The target is acyl-coenzyme A thioesterase 13 from Panagrolaimomorpha.

Target sequence: MASKLGNLAKNIASAKKFIADIPKMKDFNRVAGECRILSVEEGRVRVELDVNEDQVNSEGTLHGGCTSTLADVFTTVALIATPRGARGATVDLHVSCTAAAKLGETIVIDSTVVKTGRSMAFTRAEFYRKSDNKPVALCLHTKAFAPEKLE

Starting minibinder sequence: SSEEEQELVLEVMQEMRPQMLEQIMEALESGAETLEEVERQLRDWAEEFPLARDFIESLIAEVRERAQ

Co-folded model of the target and the binder:
Amino acid sequence: MASKLGNLAKNIASAKKFIADIPKMKDFNRVAGECRILSVEEGRVRVELDVNEDQVNSEGTLHGGCTSTLADVFTTVALIATPRGARGATVDLHVSCTAAAKLGETIVIDSTVVKTGRSMAFTRAEFYRKSDNKPVALCLHTKAFAPEKLE
Amino acid sequence: SSEEEQELVLEVMQEMRPQMLEQIMEALESGAETLEEVERQLRDWAEEFPLARDFIESLIAEVRERAQ
């Protein structure tokens, strides 16, 4: 039991470091940009960010593809912040964009692990505008874990 | 860096202290673990995260006090 708590603390620290390192990354995760951590708890990550010029469509609102990338990133971070700490590989990513978020607006992304099993994890993310808590997107992300096999 | 990572782990452990105490005391009260088992696991953390040693010894001391 105490070793599980230590693993959890290590994995929460790893999740926080991952978020802080995003702007320095050279891969696609860099699209998430500078995010401010509101909280990182077991299986739940809350961040906020200001929508920037690289994240908007031609109409100046948060691009649906960027919303999808943000959901992928932060639901994965929520999964890192568990005793298991494994990222998994995407099986399904479903994104429903329900309202616009404009360039310069602050959004909150609240990502939660709904359930994990040995082979699968089910996560969700909820996006809202910080100013009025209006829902911007609802996302579901199902991930598969690699088999752990010893000879 | 490794030291930077250990400092962040210590910060997280400090934030989690009330949760750790609650879960540890529940495990002791239910009989799921003995005090010896808990102390051993906590000291294994101190070996893995040397920067957290003082925090962990403080936690052990509090667990012992509450278990009396």

Every structure and binding outcome described here is predicted by computation, and none has been measured.

## Val12 and Glu33

For binder mutations Val12 to Met and Glu33 to Gln, predicted binding is much lower. In the starting design, Val12 on the first helix rests against target Ala9, Ile12 and Ala13, while Glu33 in a loop hydrogen-bonds to the backbone of target Met1. The mutant has no reliable bound structure. Methionine may be too long for valine's place, though its effect is not isolated. The starting design remains the current lead.

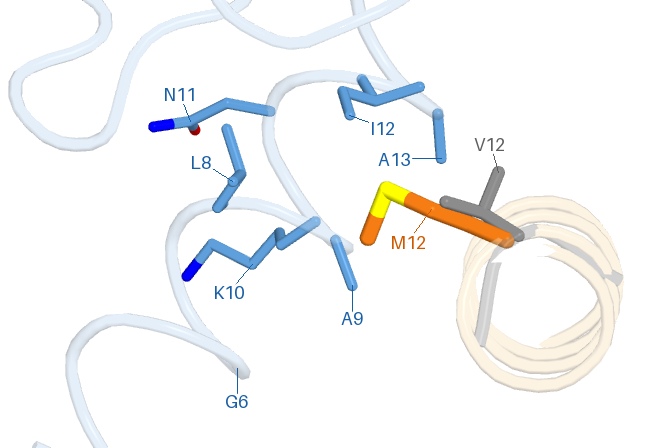
Binder Val12 (gray) to Met (orange), with the mutant laid onto the earlier pose near target residues (blue) including Ala9, Ile12 and Ala13. Throughout, dashed lines are the polar contacts of just the one model drawn; the description keeps to bonds found in a majority of the models.

## Glu48 and Phe49

If Glu48 to Met and Phe49 to Arg were made, binding would probably be severely compromised. Both original residues engage target Lys10, the glutamate by a salt bridge and the phenylalanine by packing. Met48 makes no lasting contact, and Arg49 only grazes the lysine, where like charges may repel.

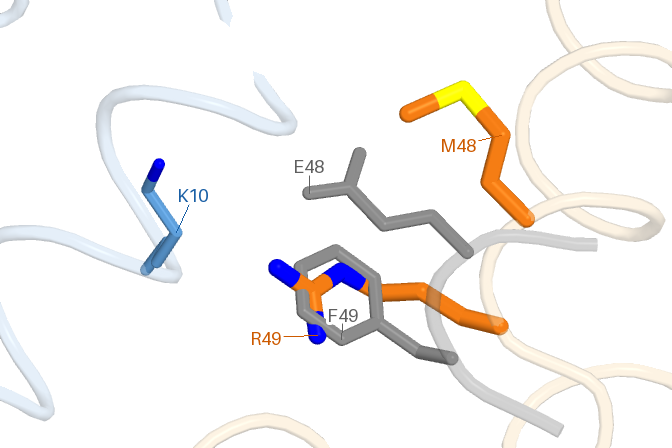
Binder Phe49 to Arg and Glu48 to Met, beside target Lys10.

## Glu15 and Phe49

At first look, Glu15 to His with Phe49 to Glu seems to hurt predicted binding badly. The pair removes the acid that pairs with target Lys16 and the ring that lies against target Lys10. Either loss could matter, but the mutant cannot be placed with enough confidence to describe its contacts.

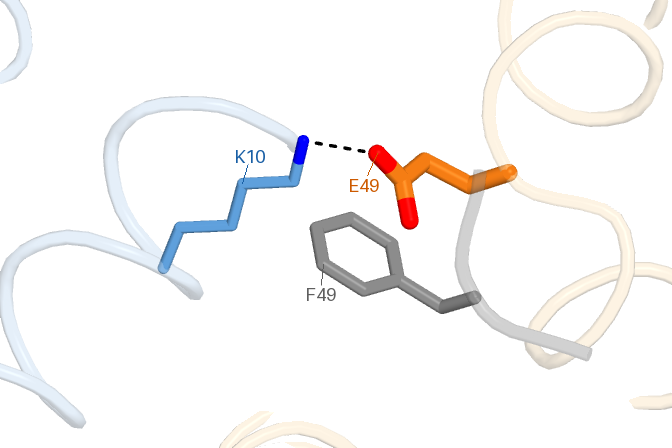
Binder Phe49 to Glu, beside target Lys10.

## Glu33 and Val38

The modeled complex suggests that Glu33 to Lys with Val38 to Phe greatly loosens binding relative to the current lead. Lysine's side chain cannot accept a hydrogen bond, and the one to the backbone of target Met1 disappears. Phe38 gains packing against that methionine, but binder Gln41 loses its backbone hydrogen bonds to target Ala2 and Ser3. The added packing apparently fails to replace this polar grip.

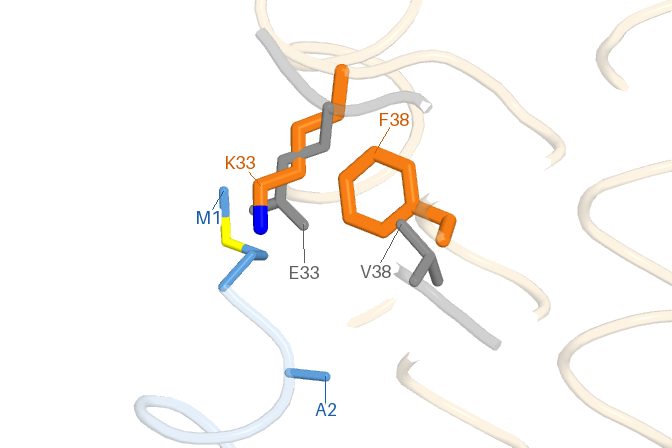
Binder Glu33 to Lys and Val38 to Phe, with target Met1 and Ala2.

## Ile24 and Ala27

The binder receives Ile24 to Val and Ala27 to Ile, and the predicted outcome is a decline in binding. Position 24 still only brushes target Leu5, and position 27 still lies against target Met1. Binder Gln23 even gains packing on target Leu5, so the contacts do not explain the decline.

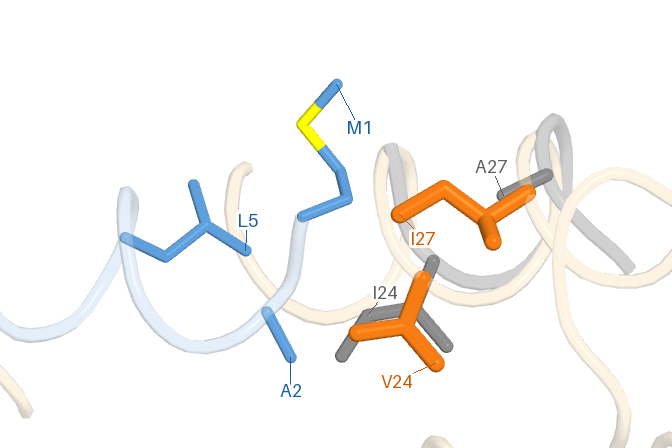
Binder Ala27 to Ile and Ile24 to Val, with target Met1, Ala2 and Leu5.

## Leu8 and Gln41

For Leu8 to Trp and Gln41 to Leu, computed binding is far lower, and no dependable complex emerges. In the current lead, Leu8 sits on target Ala13, and Gln41 on the second helix hydrogen-bonds to the backbone of target Met1, Ala2 and Ser3. A leucine side chain cannot make those bonds, and tryptophan may be too bulky at position 8.

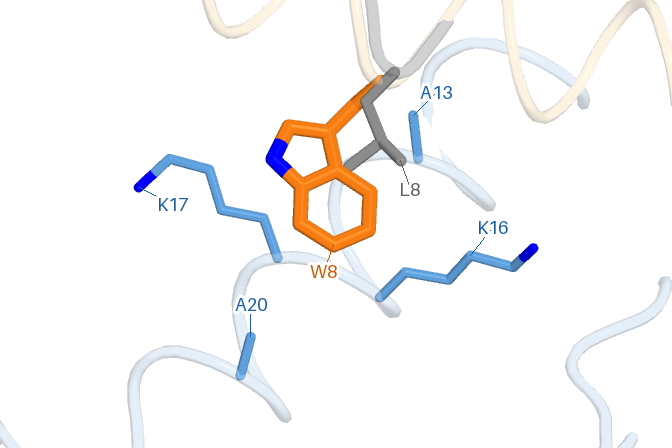
Binder Leu8 to Trp, near target Ala13, Lys16 and Lys17.

## Gln19 and Phe49

With Gln19 to Arg and Phe49 to Tyr, binding is expected to improve. Gln19 on the first helix scarcely reaches target Glu42, whereas the longer, positive arginine forms a salt bridge with it. Tyr49 meets target Lys10 more lightly than phenylalanine does, and binder Glu48 loses its bridge to that lysine. The new ion pair is thus the likelier source of the gain. Both mutations enter the current lead.

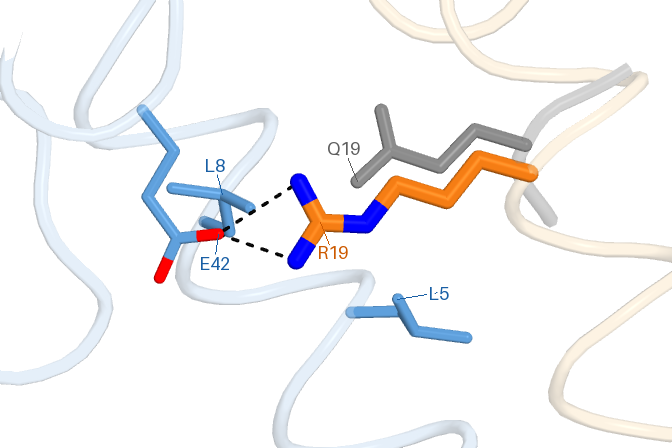
Binder Gln19 to Arg, with target Leu5, Leu8 and Glu42.

## Val12 and Ala27

In brief, Val12 to Met with Ala27 to Leu seems to damage predicted binding severely. Larger side chains replace the valine nestled among target Ala9, Ile12, Ala13 and Lys16 and the alanine against target Met1, and no credible pose results. A second setback involving Met12 suggests limited room there, although it again comes with another mutation.

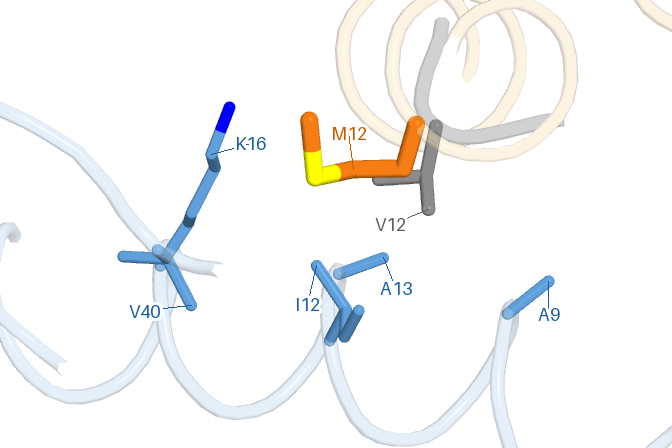
Binder Val12 to Met, among target Ala9, Ile12, Ala13 and Lys16.

## Gln23 and Tyr49

Modeling suggests that Gln23 to Leu with Tyr49 to Arg loosens binding sharply. Though more hydrophobic, Leu23 only skims target Leu5, against which the glutamine packs. Arg49 again sets a positive charge near target Lys10. Elsewhere, binder Arg19 loses its bridge to target Glu42, so the cost may extend beyond the mutated sites.

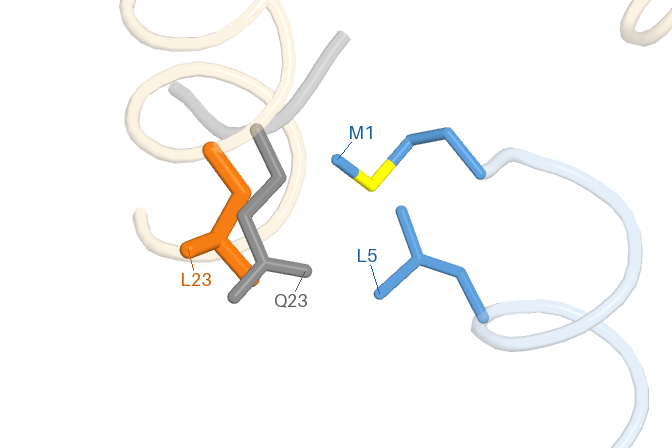
Binder Gln23 to Leu, with target Met1 and Leu5.

## Glu33 and Trp45

The next mutations are Glu33 to Asp and Trp45 to Leu, and the computed outcome is an improvement in binding. The shorter acid keeps the hydrogen bond to the backbone of target Met1. On the second helix, Trp45 spreads over target Gly6, Asn7 and Lys10, while leucine covers only the glycine. A smaller side chain may let the helices settle together, but the contacts show no clear cause. This mutant becomes the current lead.

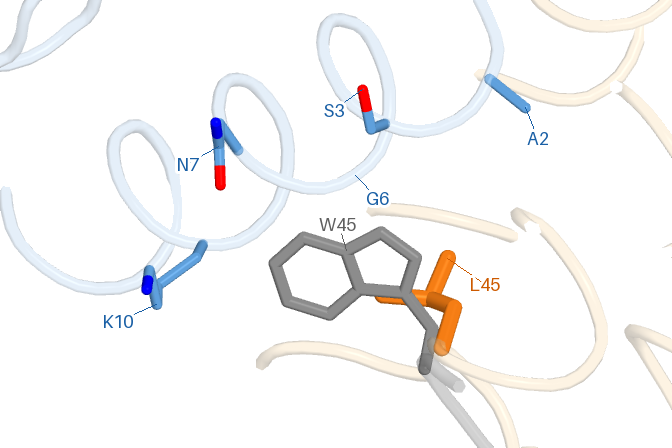
Binder Trp45 to Leu, near target Gly6, Asn7 and Lys10.

## Glu5, Leu8, Arg19 and Leu45

For Glu5 to Met, Leu8 to Ile, Arg19 to Thr and Leu45 to Val, predicted binding is lower. Met5 gains packing on target Ala13 and Ser14, and Ile8 adds contact with target Lys17. However, Thr19 cannot bridge to target Glu42, and the shorter Val45 hardly reaches target Gly6. These losses appear to outweigh the new packing.

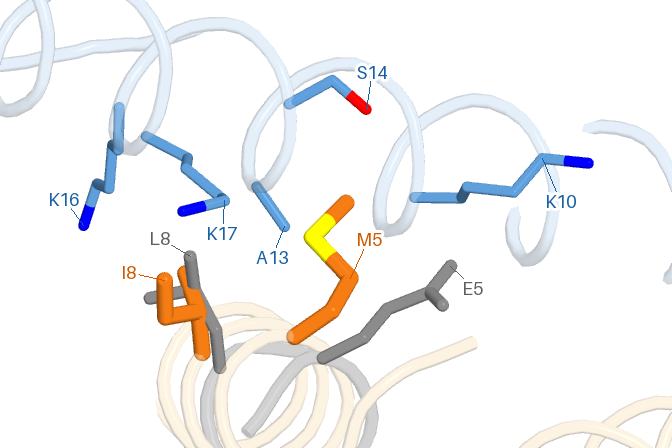
Binder Leu8 to Ile and Glu5 to Met, near target Ala13, Ser14, Lys16 and Lys17.

## Leu8 and Leu42

If Leu8 to Val and Leu42 to His were made, binding would be expected to suffer greatly. Leu8 lies against target Ala13 and Lys16, and Leu42 against target Ala2. Valine shortens one nonpolar side chain and histidine makes the other polar. Either could spoil the fit, but the mutant's placement is too uncertain to tell.

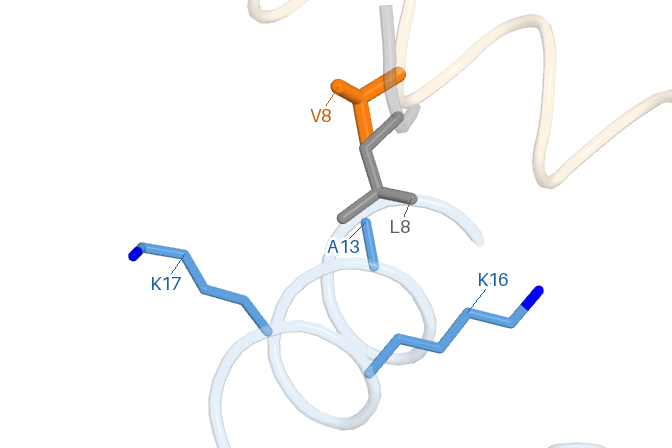
Binder Leu8 to Val, with target Ala13, Lys16 and Lys17.

## Met13, Glu22, Ala32 and Glu36

Taken together, Met13 to Phe, Glu22 to Arg, Ala32 to Glu and Glu36 to Ala seem to help predicted binding. Met13 only grazes target Ala9, whereas phenylalanine covers target Gly6 and Ala9, small residues that leave room for a flat ring. Binder Glu11 also gains a salt bridge to target Lys16. Glu32 merely brushes target Met1, and positions 22 and 36 make no persistent contact, so Phe13 is the most plausible contributor, though unproven. All four mutations pass into the current lead.

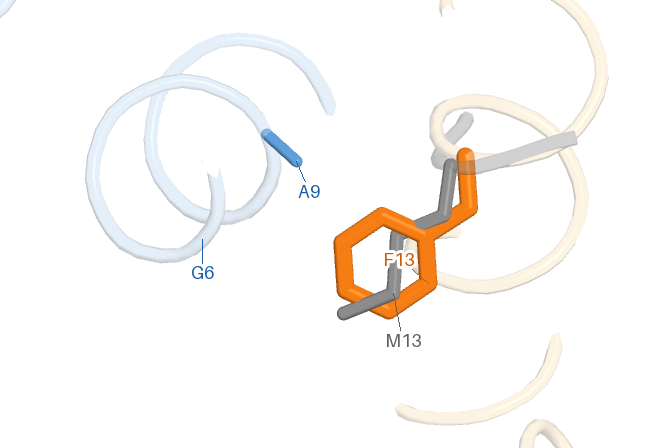
Binder Met13 to Phe, with target Gly6 and Ala9.

## Val9, Glu15, Val38 and Leu45

The model suggests that Val9 to Thr, Glu15 to Tyr, Val38 to Met and Leu45 to Ile greatly loosen binding, leaving no trustworthy pose. The two valines have only marginal target contacts in the current lead. Glu15, however, pairs with target Lys16, and Leu45 rests on target Gly6, so the lost charge and altered branching are reasonable suspects.

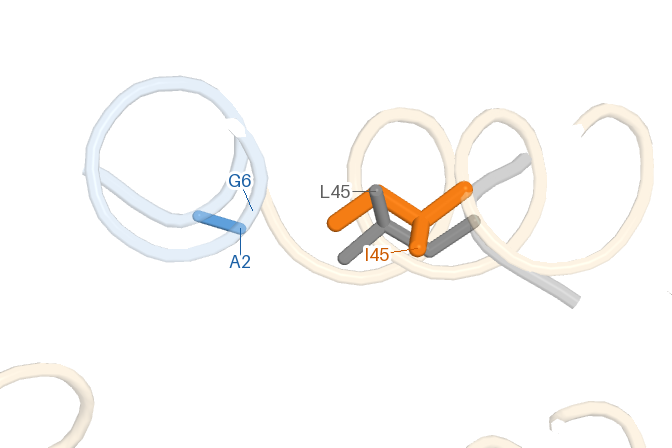
Binder Leu45 to Ile, with target Ala2 and Gly6.

## Leu8 and Val9

The binder takes Leu8 to Arg and Val9 to Glu, and the predicted result is a steep decline in binding. Arg8 keeps contact with target Lys17 but gives up target Ala13, while Glu9 stays peripheral. The salt bridges from binder Glu4 and Glu11 to target Lys17 and Lys16 both vanish. A positive side chain beside these lysines may disturb their pairing.

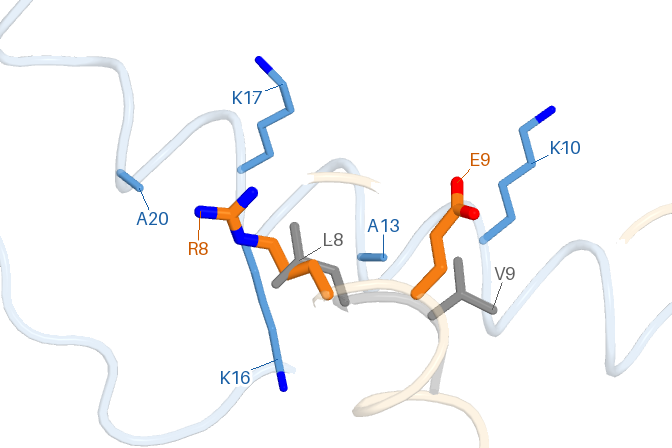
Binder Leu8 to Arg and Val9 to Glu, near target Lys10, Ala13, Lys16 and Lys17.

## Arg19 and Gln41

For Arg19 to Glu and Gln41 to Glu, modeled binding is much lower. Reversing the charge at position 19 abolishes the bridge to target Glu42. Glu41 still bonds to the target backbone, but at Met1 and Ala2 in place of Ala2 and Ser3. Binder Gln23 also loses its packing. The charge reversal is a likely cause, though not tested alone.

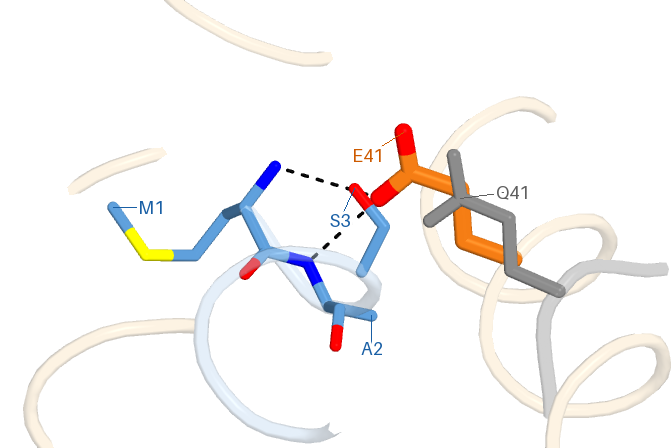
Binder Gln41 to Glu, with target Met1, Ala2 and Ser3.

## Ile24 and Glu48

If Ile24 to Leu and Glu48 to Asp were made, predicted binding would be essentially untouched. Leu24 extends its packing from target Leu5 to Met1 and Ala2, while Asp48 drops a faint contact with target Lys10. Both positions seem to tolerate these conservative mutations, but neither is carried forward.

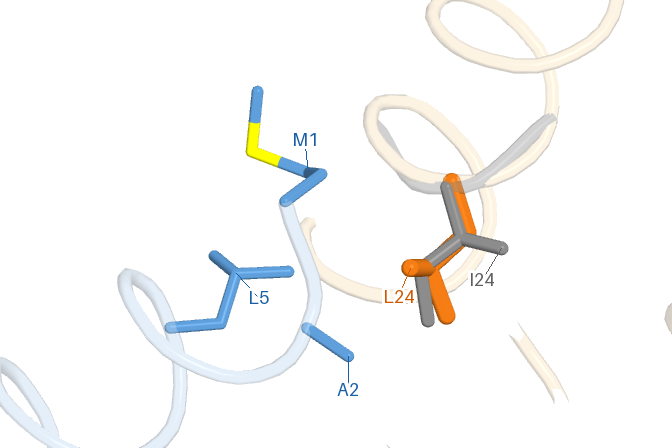
Binder Ile24 to Leu, with target Met1, Ala2 and Leu5.

## Glu5 and Arg19

On a quick reading, Glu5 to Arg with Arg19 to Tyr seems to hurt computed binding heavily. Tyr19 lies against target Leu5 and hydrogen-bonds to target Glu42, but offers no positive charge. Arg5 finds no stable partner on the target, and binder Glu4 and Glu11 lose their salt bridges. Poorer charge pairing at both sites may be responsible.

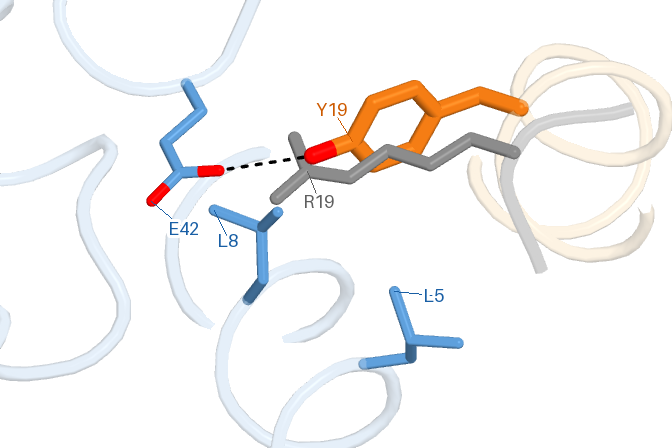
Binder Arg19 to Tyr, with target Leu5, Leu8 and Glu42.

## Gln23, Leu45, Glu48 and Tyr49

Modeling suggests that Gln23 to Val, Leu45 to Tyr, Glu48 to Lys and Tyr49 to Asp loosen binding drastically. No convincing complex forms, so any explanation rests on the old contacts. Valine may fall short of target Met1 and Leu5, tyrosine may fit poorly over target Gly6, and the other two mutations rearrange the charges beside target Lys10.

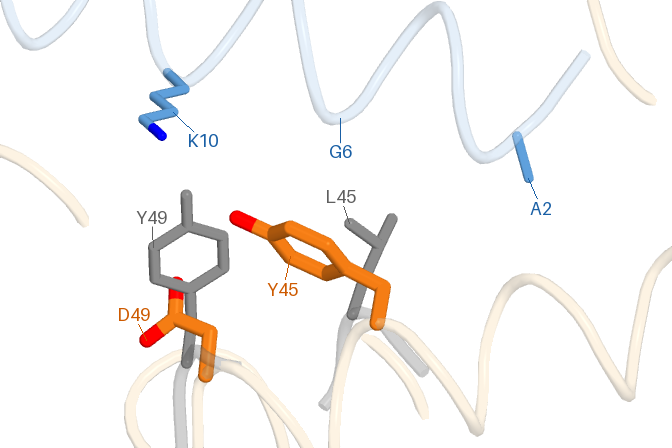
Binder Leu45 to Tyr and Tyr49 to Asp, with the mutant laid onto the earlier pose near target Ala2, Gly6 and Lys10.

## What the predictions favor

The best design carries Met13 to Phe, Gln19 to Arg, Glu22 to Arg, Ala32 to Glu, Glu33 to Asp, Glu36 to Ala, Trp45 to Leu and Phe49 to Tyr. It is predicted to bind far better than the starting design, through a confidently modeled interface.

Final sequence: SSEEEQELVLEVFQEMRPRMLRQIMEALESGEDTLAEVERQLRDLAEEYPLARDFIESLIAEVRERAQ

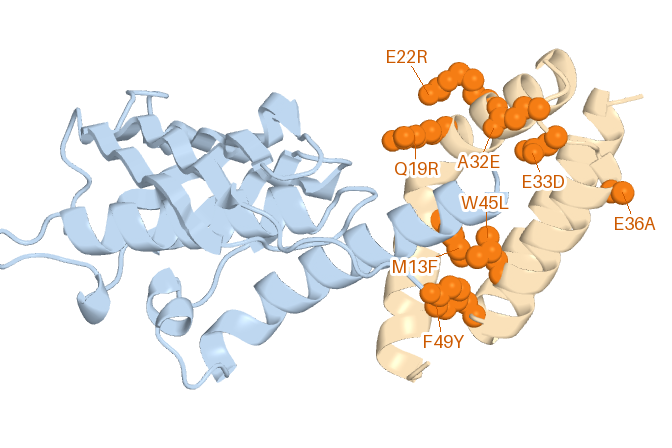
The final complex, with the target pale blue, the binder pale orange and the side chains that differ from the start as orange spheres.

Because every mutant combines several mutations, preferences at single positions are inferences. The predictions favor a largely nonpolar face along the target's N-terminal helix. Binder Leu8 and a compact Val12 cover the region around target Ala13, while an aromatic Phe13 and a medium-sized Leu45 lie over target Gly6. Binder Met16 meets target Leu8 and Ala9, and binder Met20, Gln23, Ile24, Ala27 and Leu42 gather around target Met1, Ala2 and Leu5.

Around this face, they favor acids at binder positions 4, 11 and 15 for target Lys16 and Lys17, and arginine at 19 for target Glu42. An acid at 33 and glutamine at 41 hold the backbone of the target's first three residues.

They disfavor mutants that put methionine at binder position 12, place a charge at 49, replace Leu8 or Arg19, or give up the hydrogen bonds at the target's N terminus. Extra packing elsewhere does not appear to repay the loss of those polar contacts.